Side-chain choices for a minibinder against a Halomonadaceae coiled-coil protein

The target is a coiled coil domain-containing protein from Halomonadaceae, or possibly one domain of it: MSQRDEFIEEMKARLDEWNAEIDKLTAQARQASDEARVKYHEDIERLKQRQAETQQRLDELRHASEEAWDTVRQGMDDSWELMRKAFRDASSRFK

The starting design is an 85-residue minibinder: SEEAKQKAREEKPSAILSFANRALDDFLDMLDLSAKKLKKDDESDDEDKEEVKKEMKKEFKKEKKKIKKKIKKYQKEVDKAAAKL

Structure prediction before any mutation:
Amino acid sequence: MSQRDEFIEEMKARLDEWNAEIDKLTAQARQASDEARVKYHEDIERLKQRQAETQQRLDELRHASEEAWDTVRQGMDDSWELMRKAFRDASSRFK
Amino acid sequence: SEEAKQKAREEKPSAILSFANRALDDFLDMLDLSAKKLKKDDESDDEDKEEVKKEMKKEFKKEKKKIKKKIKKYQKEVDKAAAKL
Repeated sequence: MSQRDEFIEEMKARLDEWNAEIDKLTAQARQASDEARVKYHEDIERLKQRQAETQQRLDELRHASEEAWDTVRQGMDDSWELMRKAFRDASSRFK
Repeated sequence: SEEAKQKAREEKPSAILSFANRALDDFLDMLDLSAKKLKKDDESDDEDKEEVKKEMKKEFKKEKKKIKKKIKKYQKEVDKAAAKL
């Protein structure tokens, strides 16, 4: 398996892990009002659609040339790490 | 009060889901940028490829800066929601 294929599979696993964290929010919202729960389900469905789009885009990048891949990989790694760290910090601000 | 506790139970998932949706949109934008730059590299002559890579690095640095600024804005919105609790 090439380094490109390994990175793409790692990114898909990162998305799956993030989806699991979002599912926990649904469980935490069990006692929310009916109106709030409907809104949460809509937001979760939107997020899952975005995750599927992200996976499709990652699959499309698999066919790109090798010559620029290190630069692209580094950019995607940096962007994901920034987002994931901020997501964890945001979640920790609630008790 | 029970009303305040109910609002707190609703504020955390709402704020976190809003953050997640916007952050993923920003990541999709980075993927779109990446695909566009990889296509440009594929169309370049060998002599031009180093210039294309140099421009790619500059563009990713600019985009990382934009995402960082947006994430700080999203963080402030989470802080506001948390402060209501």

The site is a long, mostly helical surface. The binder's first helix lies along hydrophobic target residues including Trp18, Leu47, Met76, Met83 and Phe87, with the target's Arg50 and Arg57 forming salt bridges alongside. The second helix follows the target from around Thr71 to Phe94. All structures and outcomes here are computed, so each change in binding is a prediction rather than a measurement. Every mutant is compared with the parent, meaning the best design up to that point.

1. What does P13L do in the binder's first helix? Predicted binding stays about the same, and the parent is kept. Pro13 rests against the target's Tyr40, while leucine also reaches its Leu25, Ala29 and Phe94. A few contacts elsewhere slip away, which may offset the added hydrophobic packing.

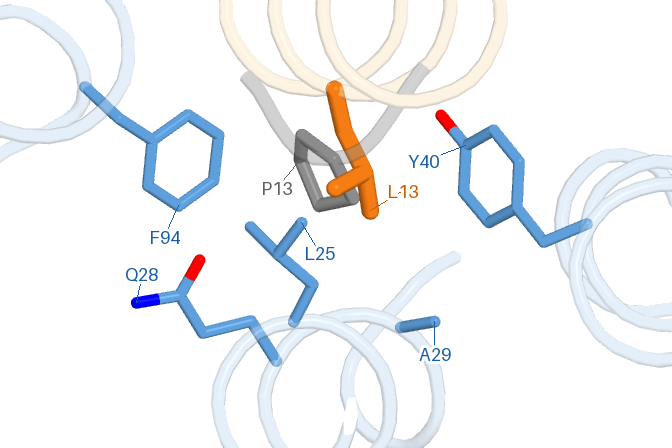
P13L near target Leu25, Ala29, Tyr40 and Phe94, with the old side chain in gray, the new one in orange and target residues in blue. Each close-up shows one of several predicted models, with close polar atoms joined by dashes; the text follows the consensus of the predictions, so the two can differ.

2. How does F60V, in the second helix, fare? It comes out far ahead in the prediction and becomes the parent. Phe60 touches the target's Thr71 and Val72, whereas valine keeps only Thr71. Nearby, however, binder Met56 now meets target Val72, and binder Lys57 meets target Thr71. One reading is that removing the bulky ring lets this stretch of helix settle against the target.

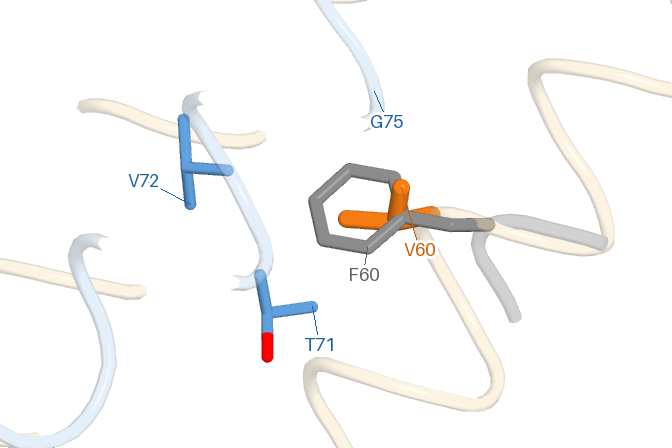
F60V beside target Thr71, Val72 and Gly75.

3. Does the isomer swap L28I matter? The prediction is essentially unchanged, so leucine stays. Leu28 lies against the target's Arg50, Glu53 and Thr54, and isoleucine retains all but Glu53. This polar edge of the site seems to accept either shape.

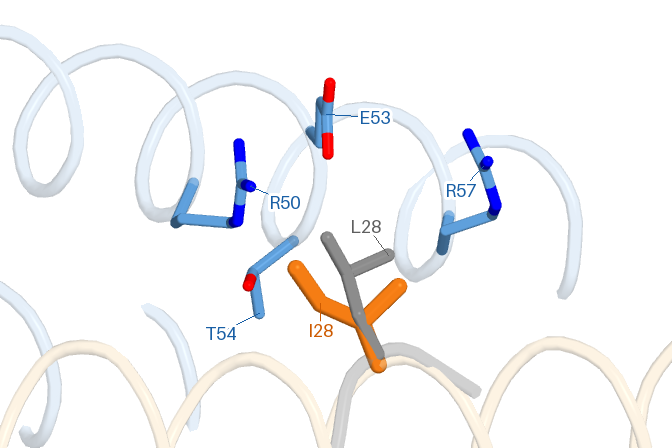
L28I with target Arg50, Glu53, Thr54 and Arg57.

4. What happens with A20V? Predicted binding is much weaker, and the mutation is dropped. Binder Ala20 faces the target's Trp18 and Leu47 in the hydrophobic middle of the site. Valine keeps both and adds target Phe87, but touching more need not mean fitting better. The space is probably too tight for a side chain that branches so near the backbone.

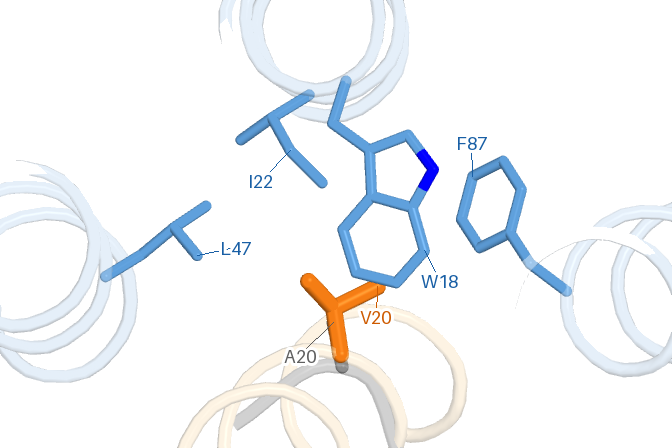
A20V among target Trp18, Ile22, Leu47 and Phe87.

5. What about F27V, L28I and A81E together? This mutant falls far behind in the prediction, with no reliable placement on the target. In the parent, Phe27 nestles among the target's Met11, Thr54, Met76, Ser79, Trp80 and Met83, while binder Ala81 only grazes target Phe94. Since L28I alone is neutral, losing the large ring is the likeliest cause, though the new charge at position 81 could contribute.

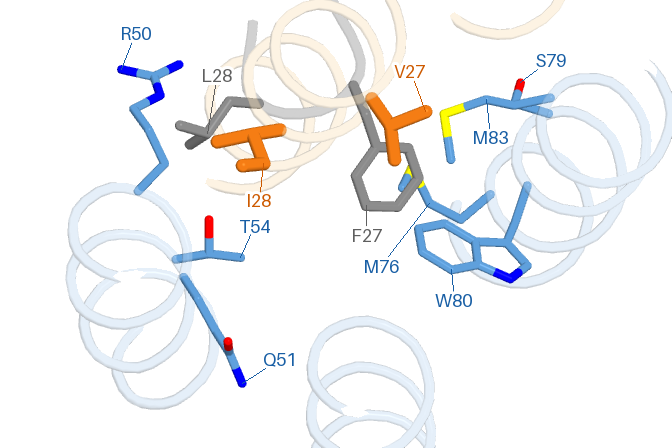
F27V and L28I with target Arg50, Thr54, Met76, Trp80 and Met83.

6. Does Q6S, near the binder's N-terminus, change anything? Mutant and parent are about level in the prediction, and glutamine remains. Gln6 forms a hydrogen bond to the backbone of target Gln31, while the shorter serine makes no lasting contact. That peripheral bond appears to be worth little, perhaps because water can replace it.

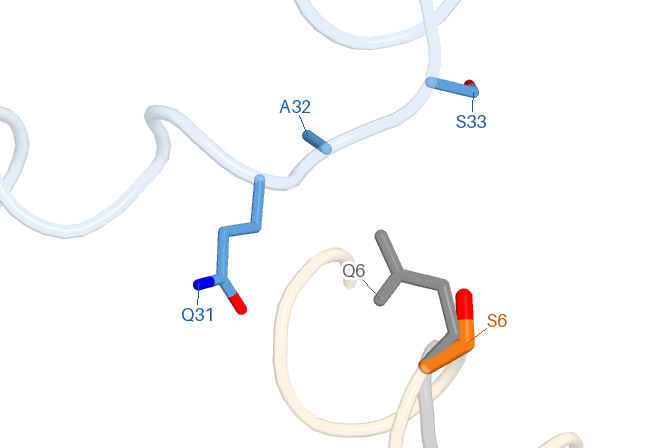
Q6S near target Gln31, Ala32 and Ser33.

7. How do F27Y, L28R and I71V work in combination? They leave the mutant behind the parent in the prediction. Tyr27 preserves the phenylalanine's contacts and adds a hydrogen bond to the backbone of target Met76. Arg28 forms a salt bridge with the target's Glu53 but sits close to its positively charged Arg50 and Arg57. Binder position 71 trades target Met83 for Ala86. Charge repulsion or the cost of burying a hydroxyl could explain the loss, but neither is tested alone.

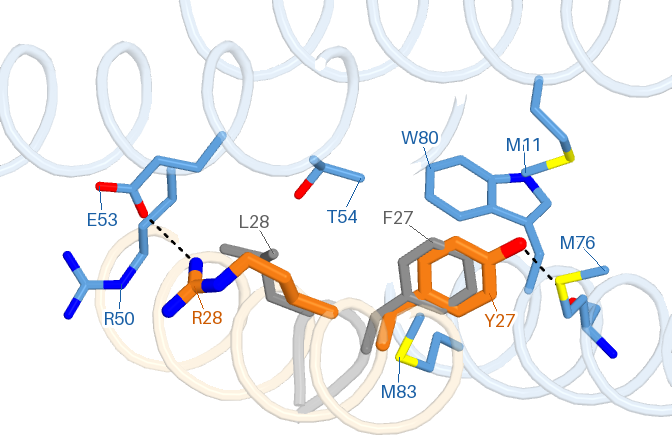
F27Y and L28R with target Met11, Arg50, Glu53, Met76 and Trp80.

8. What follows from S14Y, A20Q and D32Q? Predicted binding weakens, so none is kept. Where binder Ser14 only brushes the target's Tyr40, tyrosine lies against it and hydrogen-bonds to target Lys39. Gln20 puts a polar amide beside the target's Trp18 and Phe87 and loses Leu47, while Gln32 still touches target Arg57 but gives up the salt bridge. Either of those changes might outweigh the tyrosine's new contacts.

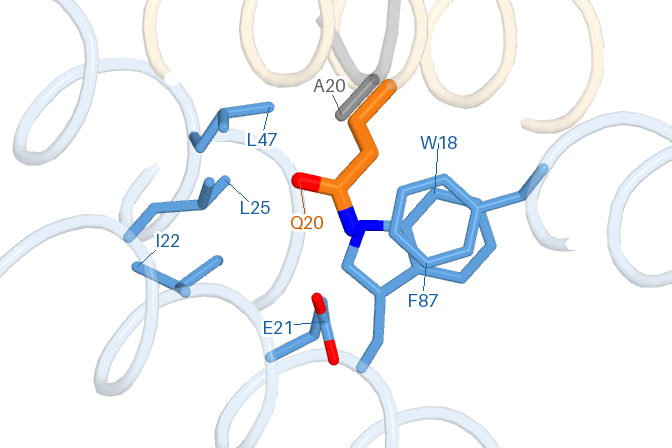
A20Q among target Trp18, Ile22, Leu47 and Phe87.

9. What is the effect of K57N in the second helix? There is no clear change in predicted binding, and lysine stays. Both side chains touch target Thr71, and asparagine adds a hydrogen bond to it. Polar groups must shed water to pair up, which may be why the bond brings no net gain.

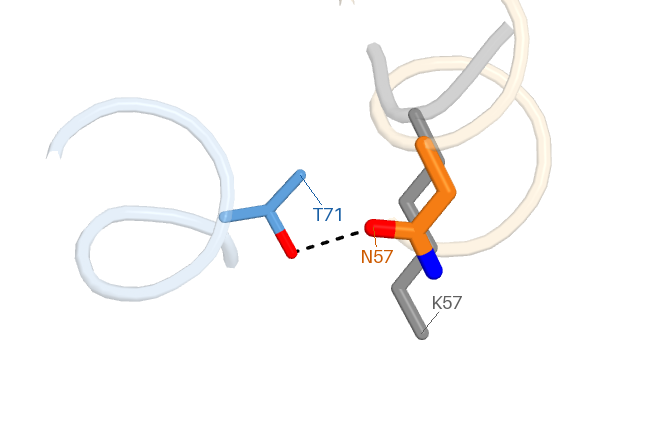
K57N next to target Thr71.

10. Does the target distinguish the two basic side chains in K68R? The prediction is roughly a tie, leaving the parent in place. Lysine and arginine both lean on target Leu82. Each has a hydrocarbon stem ending in a positive charge, so they plausibly do the same job.

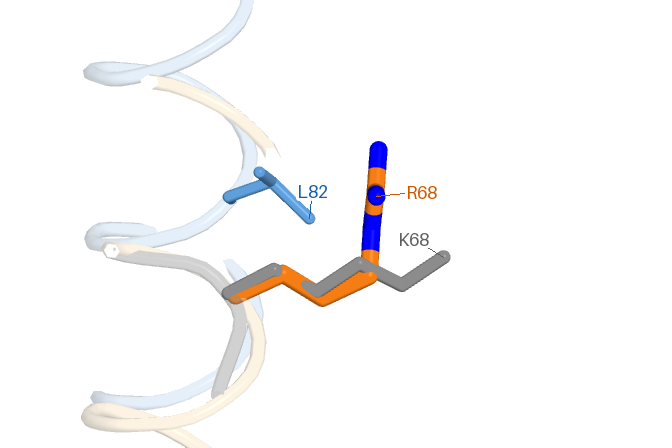
K68R next to target Leu82.

11. How about L24M, in the middle of the first helix? Predicted binding holds steady, and the mutation is not adopted. Leu24 contacts the target's Trp18, Arg50 and Gln51. Methionine keeps Arg50 and exchanges the others for the target's Leu15 and Leu47, apparently finding an equally useful way to fill the space.

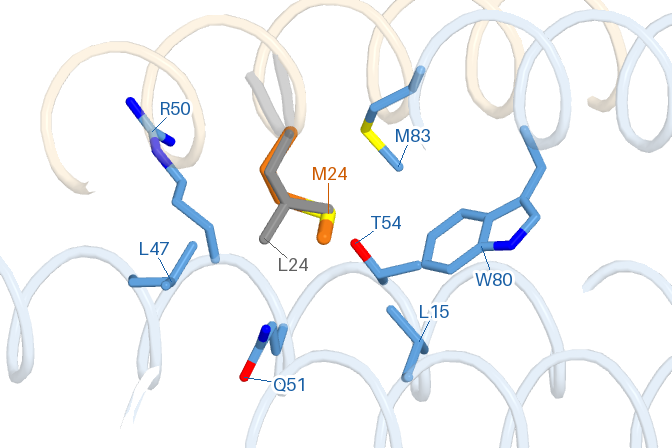
L24M with target Leu15, Leu47, Arg50 and Gln51.

12. What do S14V, A35L and V78I do together? They finish about even with the parent in the prediction and are left out. Binder positions 14 and 35 previously just skim the surface. Now Val14 meets the target's Lys39 and Tyr40, and Leu35 meets its Arg57, Glu60 and Leu61. Ile78 keeps valine's target partners, Ala90, Arg93 and Phe94. Much of the new packing is against charged residues, where extra hydrocarbon may earn little.

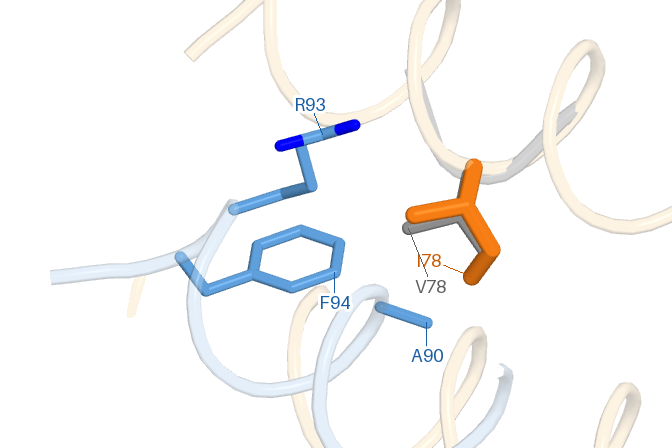
V78I beside target Ala90, Arg93 and Phe94.

13. What does a large aromatic ring do in K12W? Predicted binding hardly moves, so the parent stands. Lys12 touches the target's Phe94, and tryptophan extends to its Leu25 and Ser91 as well. Binder Ala15 loses its own contact with Phe94, however, suggesting that the packing is mostly redistributed.

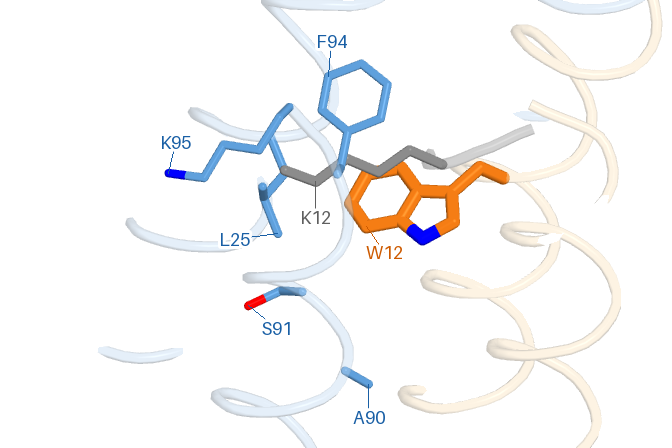
K12W with target Leu25, Ser91 and Phe94.

14. Where do P13W, A23L and L28Y leave the design? It comes out behind in the prediction. Trp13 keeps proline's contacts with the target's Ala29 and Tyr40 and adds its Gln28, Gln31 and Ala32. Binder Ala23 touches only target Met83, while leucine also reaches Trp18 and Phe87 there. Tyr28 has the same partners as the leucine it replaces. All three side chains grow, so crowding is plausible, but it cannot be assigned to any one of them.

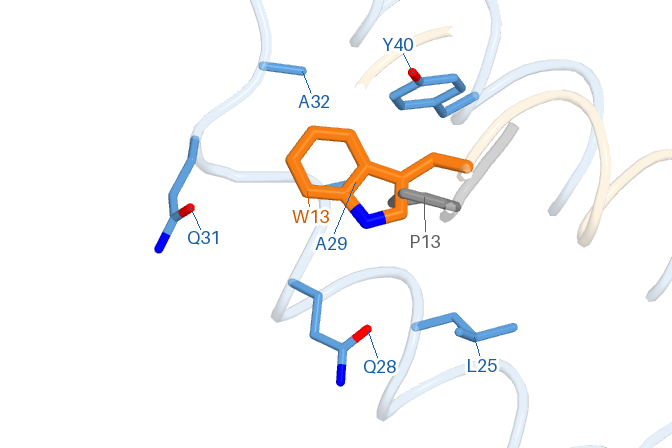
P13W with target Gln28, Ala29, Gln31, Ala32 and Tyr40.

15. What comes of L31W, V78W and L85T? Predicted binding is far weaker, and the bound arrangement is too uncertain to read contacts from. In the parent, Leu31 fits against the target's Arg57, Leu58 and Met76, while binder Val78 and Leu85 both touch target Phe94. Either tryptophan may be too large for its place, and threonine reduces the hydrophobic surface at the binder's tip.

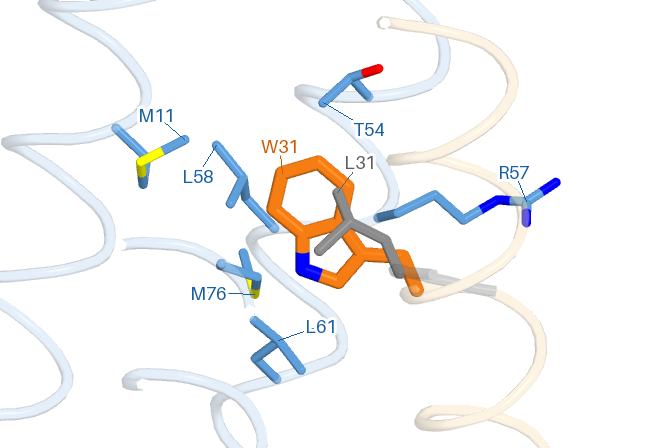
L31W with target Thr54, Arg57, Leu58, Leu61 and Met76.

16. Does K37L, late in the first helix, make a difference? Predicted binding is stronger, and this mutant, which also carries F60V, becomes the parent. Lys37 has no stable target contact, and leucine only grazes target Val72. Nearby, binder Ser34, Asp41 and Asp42 gain contacts with target Met76, Ala68 and Ser65, respectively, while some others are lost. Leucine may steady the helix or help it seat, but its direct contact does not explain the gain.

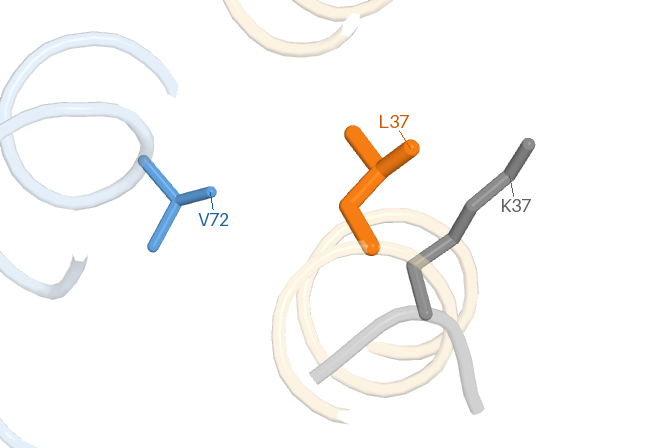
K37L near target Val72.

17. How does a mutant with P13N, I16F and A23M compare? It lands far behind in the prediction and is set aside. Asn13 loses proline's contact with the target's Ala29 but hydrogen-bonds to its Gln28 and Tyr40. Phe16 stays against the target's Phe87, Ala90 and Phe94, exchanging Leu25 for Ser91. Met23, like the earlier leucine, reaches beyond the target's Met83 to its Trp18 and Phe87. Overfilling at binder position 16 or 23 could be responsible, as could a polar group at 13.

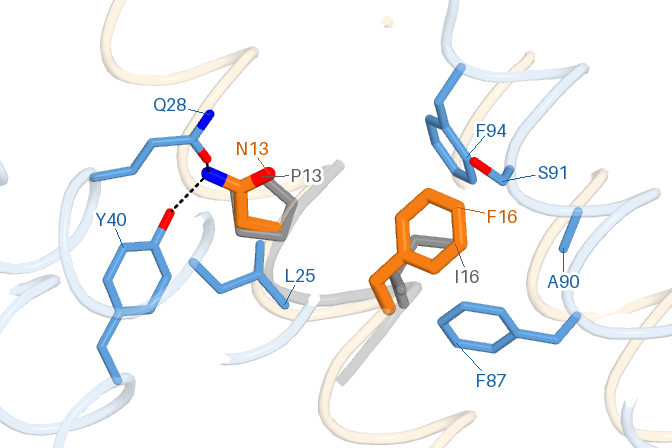
I16F and P13N with target Leu25, Gln28, Tyr40, Phe87 and Phe94.

18. What happens when K12L, P13M and L28I are combined? The mutant comes out ahead in the prediction, and all three are kept. Met13 retains proline's contacts with the target's Ala29 and Tyr40 and adds its Leu25, Thr26 and Phe94. Leu12 keeps target Phe94 while trading Leu25 for Arg93, and Ile28 trades target Glu53 for Arg57. Flexible methionine may suit this hydrophobic patch, particularly with leucine next door. L28I is neutral in an earlier parent, which points toward the other two mutations without separating them.

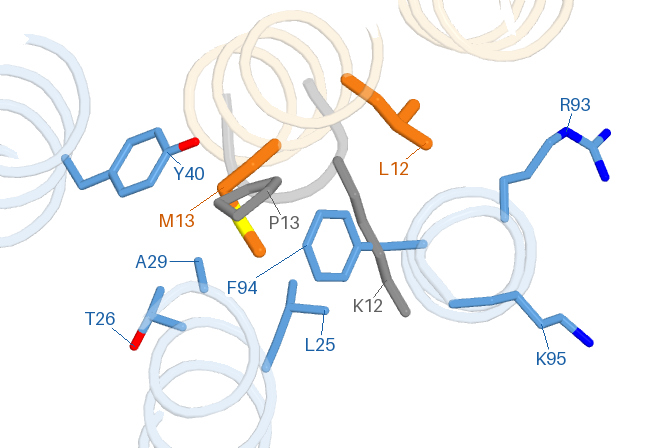
P13M and K12L with target Leu25, Thr26, Ala29, Tyr40, Arg93 and Phe94.

The best design of the series carries K12L, P13M, L28I, K37L and F60V. Its predicted binding is much stronger than the starting design's, and its interface is modelled with confidence.

Its sequence is: SEEAKQKAREELMSAILSFANRALDDFIDMLDLSAKLLKKDDESDDEDKEEVKKEMKKEVKKEKKKIKKKIKKYQKEVDKAAAKL

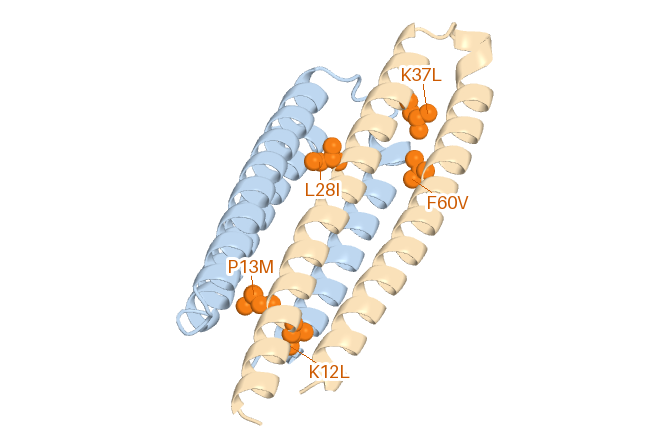
The whole final complex, with the target in pale blue, the binder in pale orange and side chains that differ from the start as orange spheres.

So what does this target want from a binder? The predictions favor a first helix with a closely fitted hydrophobic face. On the binder, that means the Phe27 ring against target Met11, Met76 and Trp80, medium aliphatic side chains at 16 and 31, leucine or methionine at 24, and small alanines at 20 and 23. The case for Ala20 rests on a single mutation, while the preferences at 16, 23, 27 and 31 are inferred from combinations. Leucine or isoleucine suits binder position 28, flanked by Asp25 and Asp32, which pair with the target's Arg50 and Arg57.

Beyond that core, the predictions favor valine over phenylalanine at binder position 60, leucine over lysine at 37, and Leu12 with Met13 near target Phe94, a pair tested only alongside Ile28. They argue against valine at binder position 20 and, less directly, against shrinking 27, enlarging 16, 23 or 31, or placing a positive charge between the target's arginines. Extra contacts and surface hydrogen bonds often leave predicted binding unchanged, so the better guide appears to be how well each side chain fits the space available.